User: The target is a Sigma-70-like protein from Pseudonocardia.

Target sequence: MTSTYFVTAHRWERGWELHIADAADQEVGVTQCRTLGGAEAMVRDYLALDDRDGNAPLEIRPVFDPAVQEQVTASRARIRAAQLEQEAAAKESRAAVARLDELGLSGTEIAQVLQLSKQRVSDLRKASR

Starting minibinder sequence: MTEREERAKAYLEWLVEYAKSKKITPEFFKQKVPKKYRETLIELFEKNGVDPELVEELKKVVQ

Backbone model:
């Protein structure tokens, strides 16, 4: 089983300082990149040069001051909550459309009852089939 | 010059700066620097004015 390397990226004046840890949380190296987009390549180069698995799974995350990190964490949690709510609403809408269809309502009537577009009702009917 | 060679050059130049800011210790050098670069880095540190006392300690680590 291939072990994952965990990389924390610390912002500095001209880029990111990349701290590489193994699965046992032992720091095995430090490298750098100018942008986060270049972090993966820099880390894989380091691992290969240090006789490690340069193709191992990587988890790269930026690290910020506590206040900034709290703000980032809260924003991501809010986004995820909204996504889960959207998924739940879609599931509930499919069930509602199917039930109203069983009662004999037309697509236009279903759209009116659920306050959805006719196109959205049509799409939900296809997903119920 | 290949992208890999450019990345290697950037890494080595960055390490010289890291050493000048006194972020490199003998322990760091033994554990957090690629094994294949250690002798090359000692030469670069000498040429680039890294603290001679540190350079001498790092030479002991490589040997």
């Amino acid at each position: 089983m291939t072990s994952t390397y965990f990389v924390t990226a610390h912002r500095w004046e001209r880029g990111w300082e990349l701290h590489i840890a193994d699965a046992a949380d032992q720091e095995v190296g430090v490298t750098q990149c100018r942008t986060l987009g270049g972090a993966e390549a820099m880390v894989r180069d380091y691992l290969a040069l240090d006789d490690r698995d340069g193709n191992a799974p990587l988890e790269i995350r930026p690290v910020f001051d506590p206040a900034v990190q709290e703000q980032v964490t809260a924003s991501r949690a809010r986004i995820r909550a909204a996504q889960l709510e959207q998924e739940a609403a879609a599931k509930e809408s499919r069930a509602a459309v199917a039930r109203l269809d069983e009662l004999g309502l037309s697509g236009t009537e279903i759209a009116q009852v659920l306050q959805l577009s006719k196109q959205r009702v049509s799409d939900l009917r296809k997903a119920s089939r | 010059m290949t992208e890999r060679e450019e990345r290697a050059k950037a890494y080595l130049e960055w390490l010289v700066e890291y050493a000048k800011s006194k972020k490199i210790t003998p322990e760091f050098f033994k554990q957090k620097v690629p094994k294949k670069y250690r002798e090359t880095l000692i030469e670069l540190f000498e040429k680039n004015g890294v603290d001679p006392e540190l350079v001498e300690e790092l030479k002991k680590v490589v040997q």

Reply: Every structure and every verdict on binding here comes from computation, not from measurement.

User: What happens if the binder takes Arg7 to Pro, Tyr18 to His and Phe28 to Arg together?

Reply: The variant ranks far lower than the starting design, our template, and has no reliable pose. In the template, Arg7 touches target Ala41 and Met42 and forms a salt bridge with Asp45, Tyr18 hydrogen-bonds to target Glu17, and Phe28 rests on target Val30. Proline may disrupt the first helix, but the three effects cannot be separated.

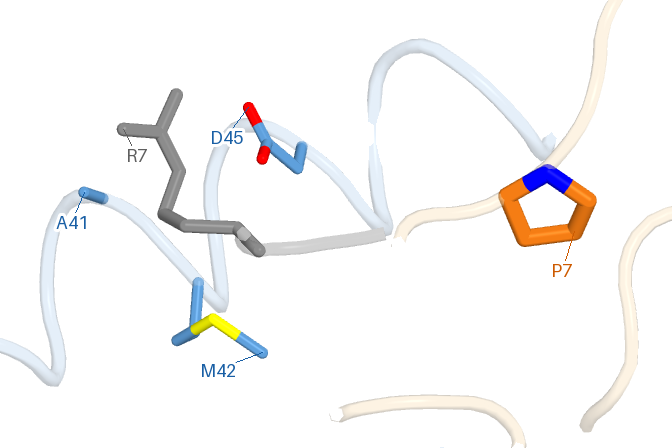
Arg7 to Pro, overlaid on the template's pose, with the old side chain gray, the new one orange, and target Ala41, Met42 and Asp45 blue. Only one of the repeated predictions is pictured each time, with dashes for its possible hydrogen bonds; the discussion ignores those that don't recur across predictions.

User: What about Phe28 to Tyr alone?

Reply: Predicted binding is much weaker. Phe28, in the second helix, lies against target Val30, and with tyrosine the binder cannot be placed with confidence. The added hydroxyl may lack room or a polar partner there.

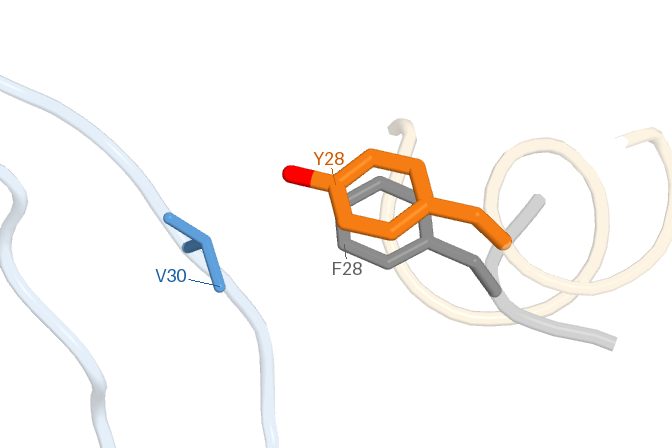
Phe28 to Tyr beside target Val30.

User: How does Arg4 to Leu fare?

Reply: It ranks lower. Arg4, in the first helix, only grazes target Asp45, whereas leucine settles against target Leu49. Binder Tyr11 gains contacts, but Arg7 leaves target Ala41 and Met42, and Lys23 loses its salt bridge to target Glu17. The rearrangement seems to cost more than it gains.

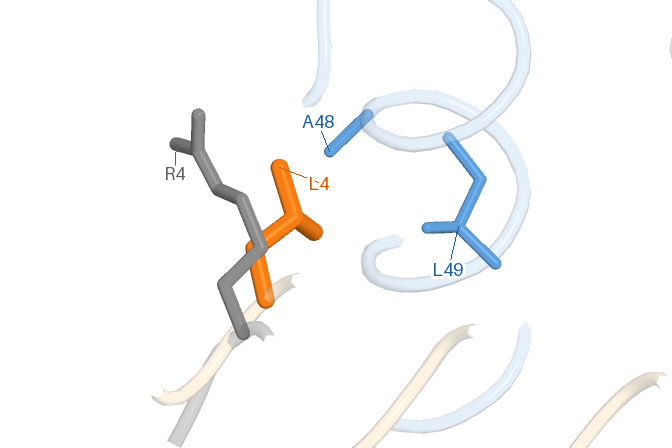
Arg4 to Leu near target Ala48 and Leu49, with the old binder overlaid on the new pose.

User: And Ile24 to Val?

Reply: This comes out ahead in the prediction and becomes the template. The loop residue loses one carbon, but neither version keeps steady contact with the target, so the contacts do not explain the gain.

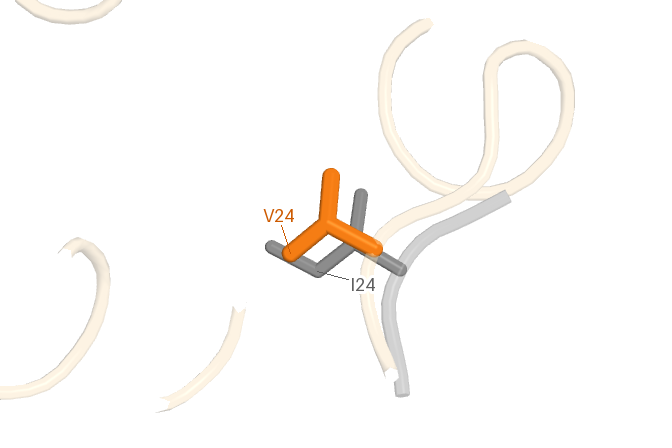
Ile24 to Val, with no target residue close enough to draw.

User: What does Tyr37 to Leu do?

Reply: Predicted affinity is higher, and the change is carried forward. Tyr37, in the third helix, presses against target Leu49, while leucine only brushes it. Less contact does not itself explain the result, though leucine may suit the helix better.

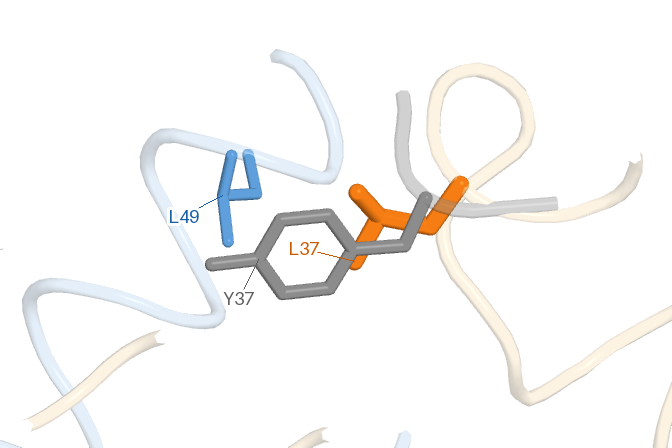
Tyr37 to Leu beside target Leu49.

User: What about Lys23 to Glu?

Reply: It is computed to be strongly unfavorable. The loop lysine forms a salt bridge with target Glu17, while glutamate finds no lasting partner, and binder Tyr18 loses its hydrogen bond to that same residue. Repulsion between the two acids is a plausible cause.

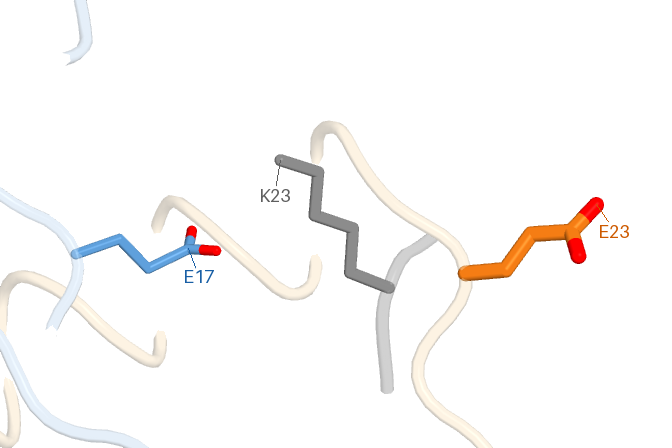
Lys23 to Glu with target Glu17.

User: How about Arg7 to Lys?

Reply: The variant ranks far lower. Lysine keeps the salt bridge with target Asp45 but gives up the packing against Ala41 and Met42. Binder Arg4 gains contacts, while Lys23 and Lys32 each lose one. Charge alone appears insufficient at position 7, where arginine's broad, flat tip may help it pack as well as pair.

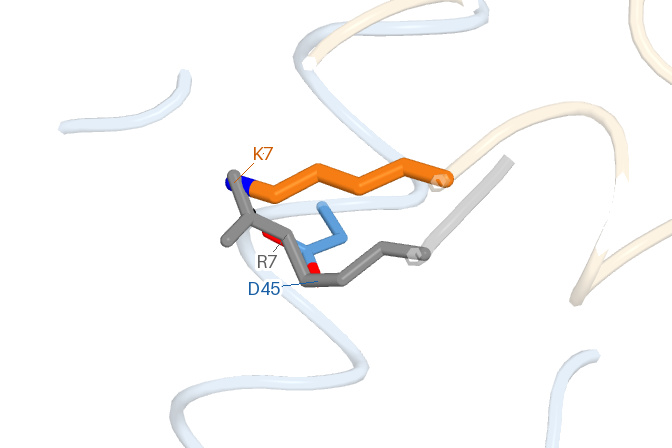
Arg7 to Lys by target Asp45, with the old binder overlaid on the new pose.

User: What if Trp14 to Phe, Gln31 to Lys and Lys47 to Glu come together?

Reply: Predicted binding is stronger, and all three enter the template. Phe14, in the first helix, meets the same target residues as tryptophan: Trp12, Glu17, Val30, Thr31 and Gln32. Binder position 31 still skims target Val28, position 47 has no steady contact, and Lys36 gains packing against target Leu49. This variant alone cannot credit any single change.

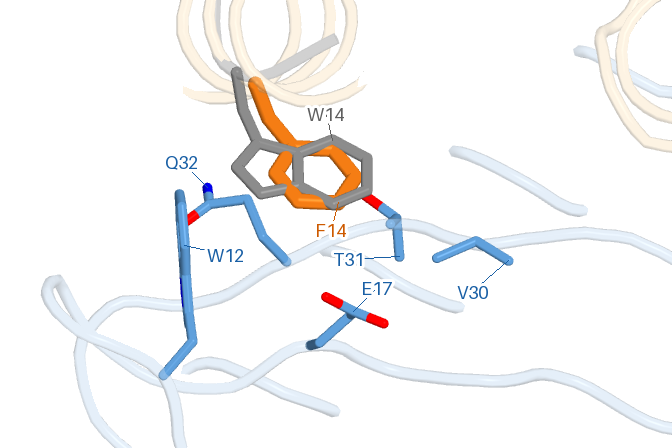
Trp14 to Phe among target Trp12, Glu17, Val30, Thr31 and Gln32.

User: What is the result of Tyr11 to Phe?

Reply: It comes out behind in the prediction. Either ring reaches from the first helix to target Thr31 and Tyr46. Elsewhere, binder Leu37 gains target Leu49 and binder Lys32 loses target Val28. The hydroxyl seems useful, although the template shows no hydrogen bond from it to the target.

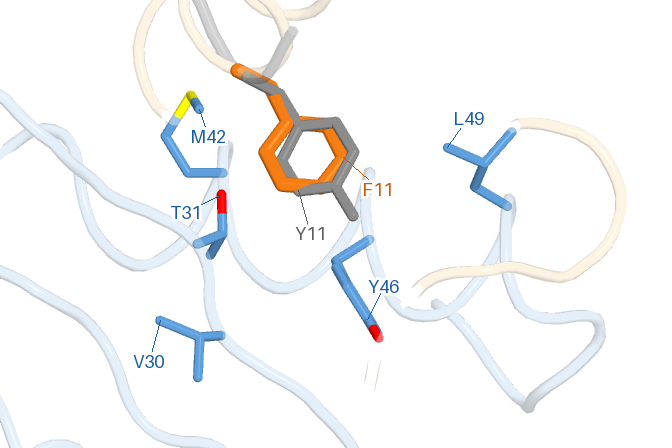
Tyr11 to Phe with target Val30, Thr31, Met42, Tyr46 and Leu49.

User: And Lys31 to Asn, Pro34 to Ala and Lys36 to Phe together?

Reply: They rank far lower, and no dependable complex emerges. In the template, Lys31 hardly meets the target, but Pro34 nestles against target Tyr46, Leu49 and Asp50, and Lys36 touches target Leu49 and pairs with Asp51. Losing that hold on the target's helix could be responsible, though no change is isolated.

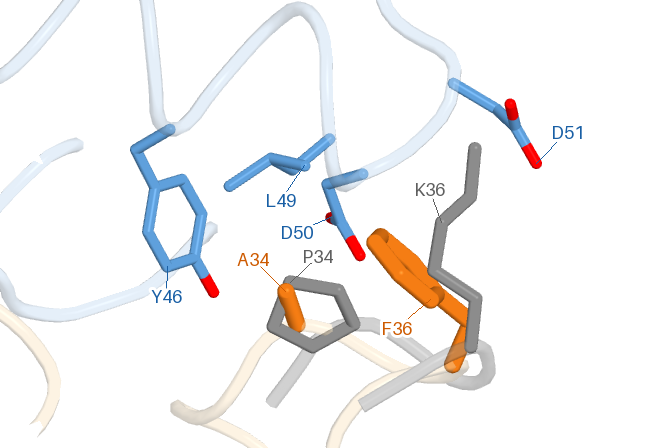
Pro34 to Ala and Lys36 to Phe near target Tyr46, Leu49, Asp50 and Asp51.

User: How does Arg7 to Phe do?

Reply: Predicted affinity is much lower. The ring lies against target Met42, Asp45, Tyr46 and Leu49, but loses Ala41 and cannot form the salt bridge. Taken with the lysine variant, this suggests that the site needs both arginine's charge and its shape.

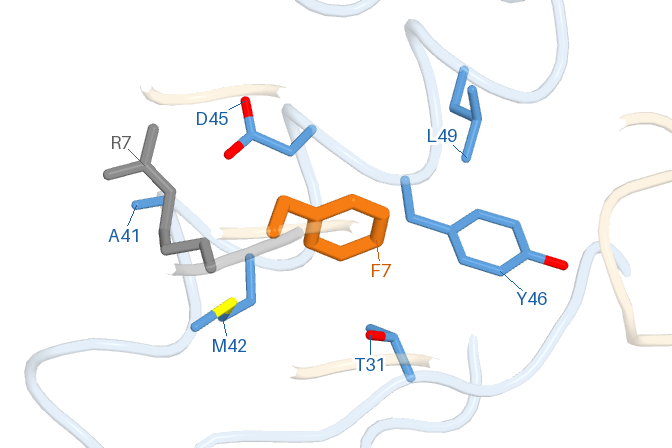
Arg7 to Phe among target Thr31, Ala41, Met42, Asp45, Tyr46 and Leu49.

User: What about Phe14 to Trp, restoring the starting residue?

Reply: The reversal is computed to be unfavorable. Tryptophan keeps target Trp12, Val30, Thr31 and Gln32 but here loses Glu17, and binder Lys32 leaves target Val28. This isolates position 14, suggesting that the smaller ring fits better and contributes to the earlier triple variant's gain.

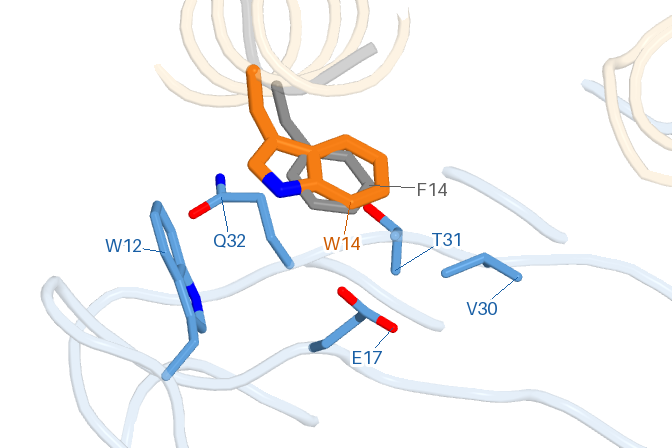
Phe14 to Trp among target Trp12, Glu17, Val30, Thr31 and Gln32.

User: What comes of combining Arg7 to Lys, Ala10 to Leu and Phe14 to His?

Reply: The variant falls far behind in the prediction, with no trustworthy pose. All three sit in the first helix. Lys7 already ranks far lower alone, leucine adds bulk where alanine just reaches target Gln32, and histidine makes the ring facing target Trp12 and Val30 more polar. Their separate shares are unknown.

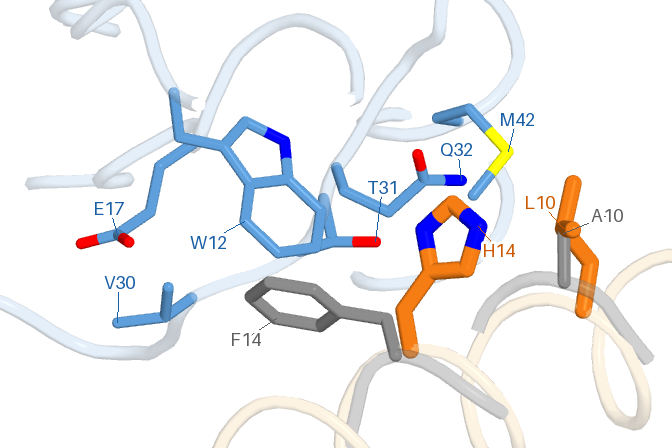
Phe14 to His and Ala10 to Leu, overlaid on the template's pose, with target Trp12, Glu17, Val30, Thr31, Gln32 and Met42.

User: And Val33 to Tyr?

Reply: Predicted binding is far weaker. Both residues make only glancing contact with target Tyr46, but their loop neighbors shift: Lys32 moves from target Val28 to Val30, and Pro34 loses target Asp50. The bulky ring may reshape the loop.

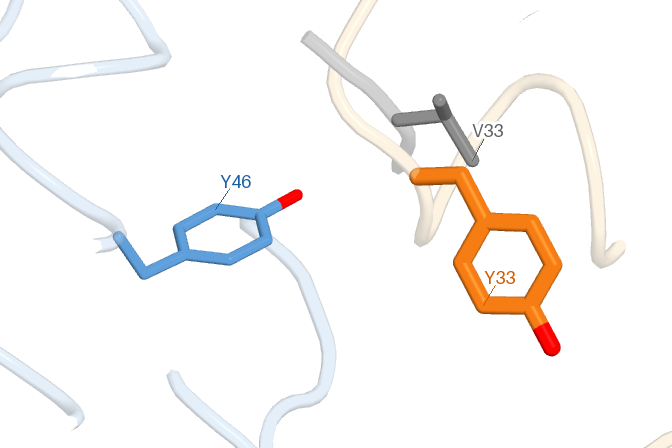
Val33 to Tyr near target Tyr46.

User: What happens with Pro34 to Asp?

Reply: It ranks much lower. Proline's packing against target Tyr46, Leu49 and Asp50 disappears, and aspartate puts a negative charge near Asp50. Lost nonpolar contact, repulsion and a looser loop could all contribute.

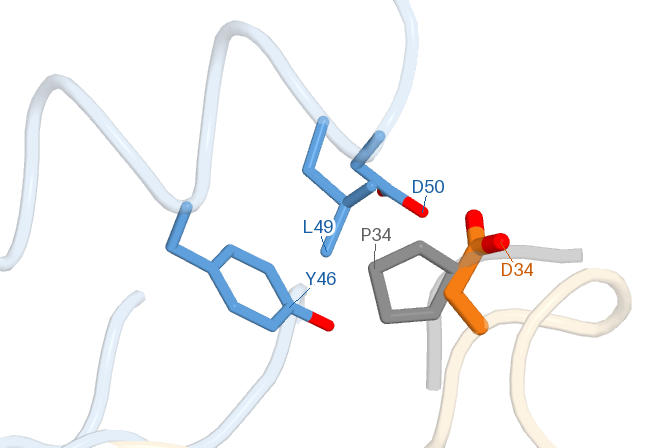
Pro34 to Asp beside target Tyr46, Leu49 and Asp50.

User: How about Tyr11 to Leu?

Reply: This is computed to be highly unfavorable. Leucine retains target Thr31 but not Tyr46, and binder Lys22 replaces Lys23 in the salt bridge to target Glu17. Since phenylalanine keeps both packing partners and costs less, an aromatic ring probably matters here.

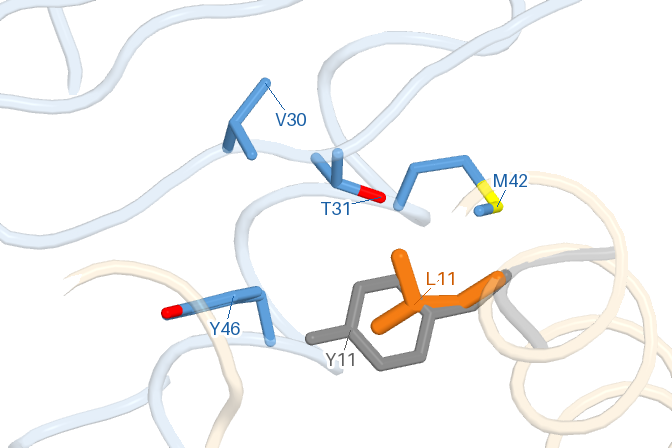
Tyr11 to Leu with target Val30, Thr31, Met42 and Tyr46.

User: What about Ala10 to Thr, Glu17 to Met and Lys32 to Leu in the binder?

Reply: Predicted affinity is far lower. Positions 10 and 17 stay at the fringe of the interface. Lys32 lies along target Glu27 and Val28, forms a salt bridge with Glu27 and hydrogen-bonds through its backbone to target Tyr46, whereas leucine meets only target Val30. That loss is a likely cause, but it is not tested separately.

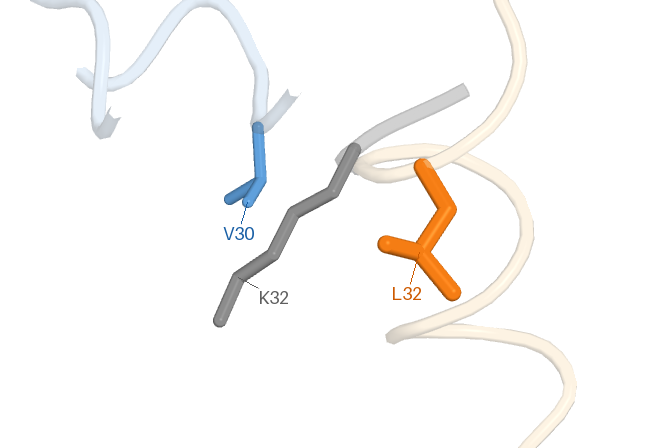
Lys32 to Leu by target Val30, with the old binder overlaid on the new pose.

User: And Tyr18 to Lys, Lys22 to Gly and Thr40 to Lys?

Reply: Together they rank lower. Lys18 trades tyrosine's hydrogen bond and packing with target Glu17 for a salt bridge, while binder Lys23 loses its own bridge there. Positions 22 and 40 make no steady target contact either way. The new ion pair may merely displace the old one, though the other changes could matter too.

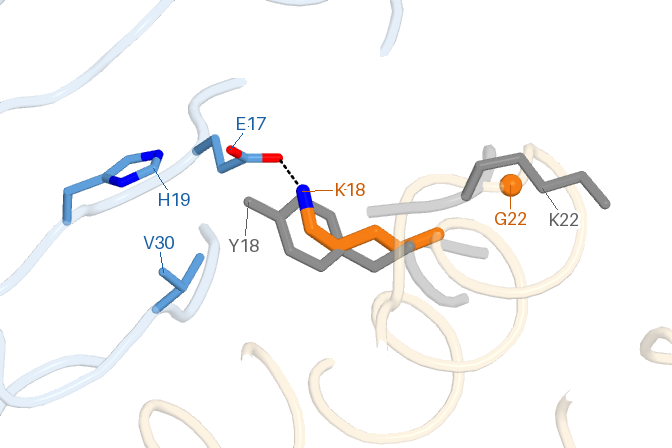
Tyr18 to Lys and Lys22 to Gly with target Glu17, His19 and Val30.

User: What does Lys31 to Met do?

Reply: Predicted binding is essentially unchanged, so the template stays. Both side chains only skim target Val28 from the second helix, which suggests the charge matters little here.

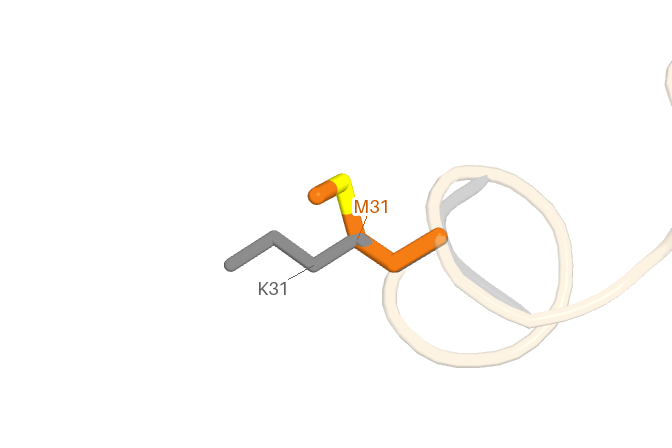
Lys31 to Met, with no target residue near enough to draw.

User: Which design is best overall?

Reply: It carries Trp14 to Phe, Ile24 to Val, Gln31 to Lys, Tyr37 to Leu and Lys47 to Glu. It ranks far higher than the start, with a confidently predicted interface.

Its sequence: MTEREERAKAYLEFLVEYAKSKKVTPEFFKKKVPKKLRETLIELFEENGVDPELVEELKKVVQ

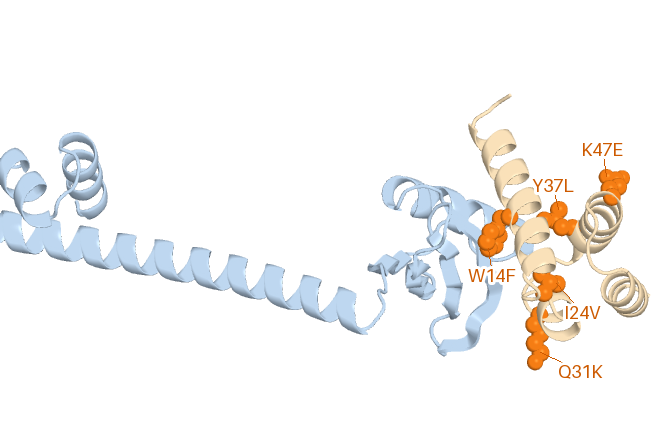
The final complex, with the target pale blue, the binder pale orange and side chains that differ from the start as orange spheres.

User: What does this target want from a binder?

Reply: On the binder's first helix, the predictions favor Arg7 for both charge and packing at target Asp45, Ala41 and Met42. They prefer tyrosine at 11, against target Thr31 and Tyr46, and phenylalanine over tryptophan at 14, against target Trp12 and the neighboring strands. They also favor Tyr18 and a positive Lys23 at target Glu17, Phe28 on target Val30, and Pro34 against the target's helix, with a compact Val33 beside it. Binder Lys32 and Lys36 pair with target Glu27 and Asp51, though neither is changed alone. Val24 and Leu37 are preferred for reasons the contacts leave open.

The predictions argue against acids at binder positions 23 and 34, tyrosine at 28 or 33, leucine at 4 or 11, and replacing Arg7 with a side chain that supplies only its charge or only its bulk.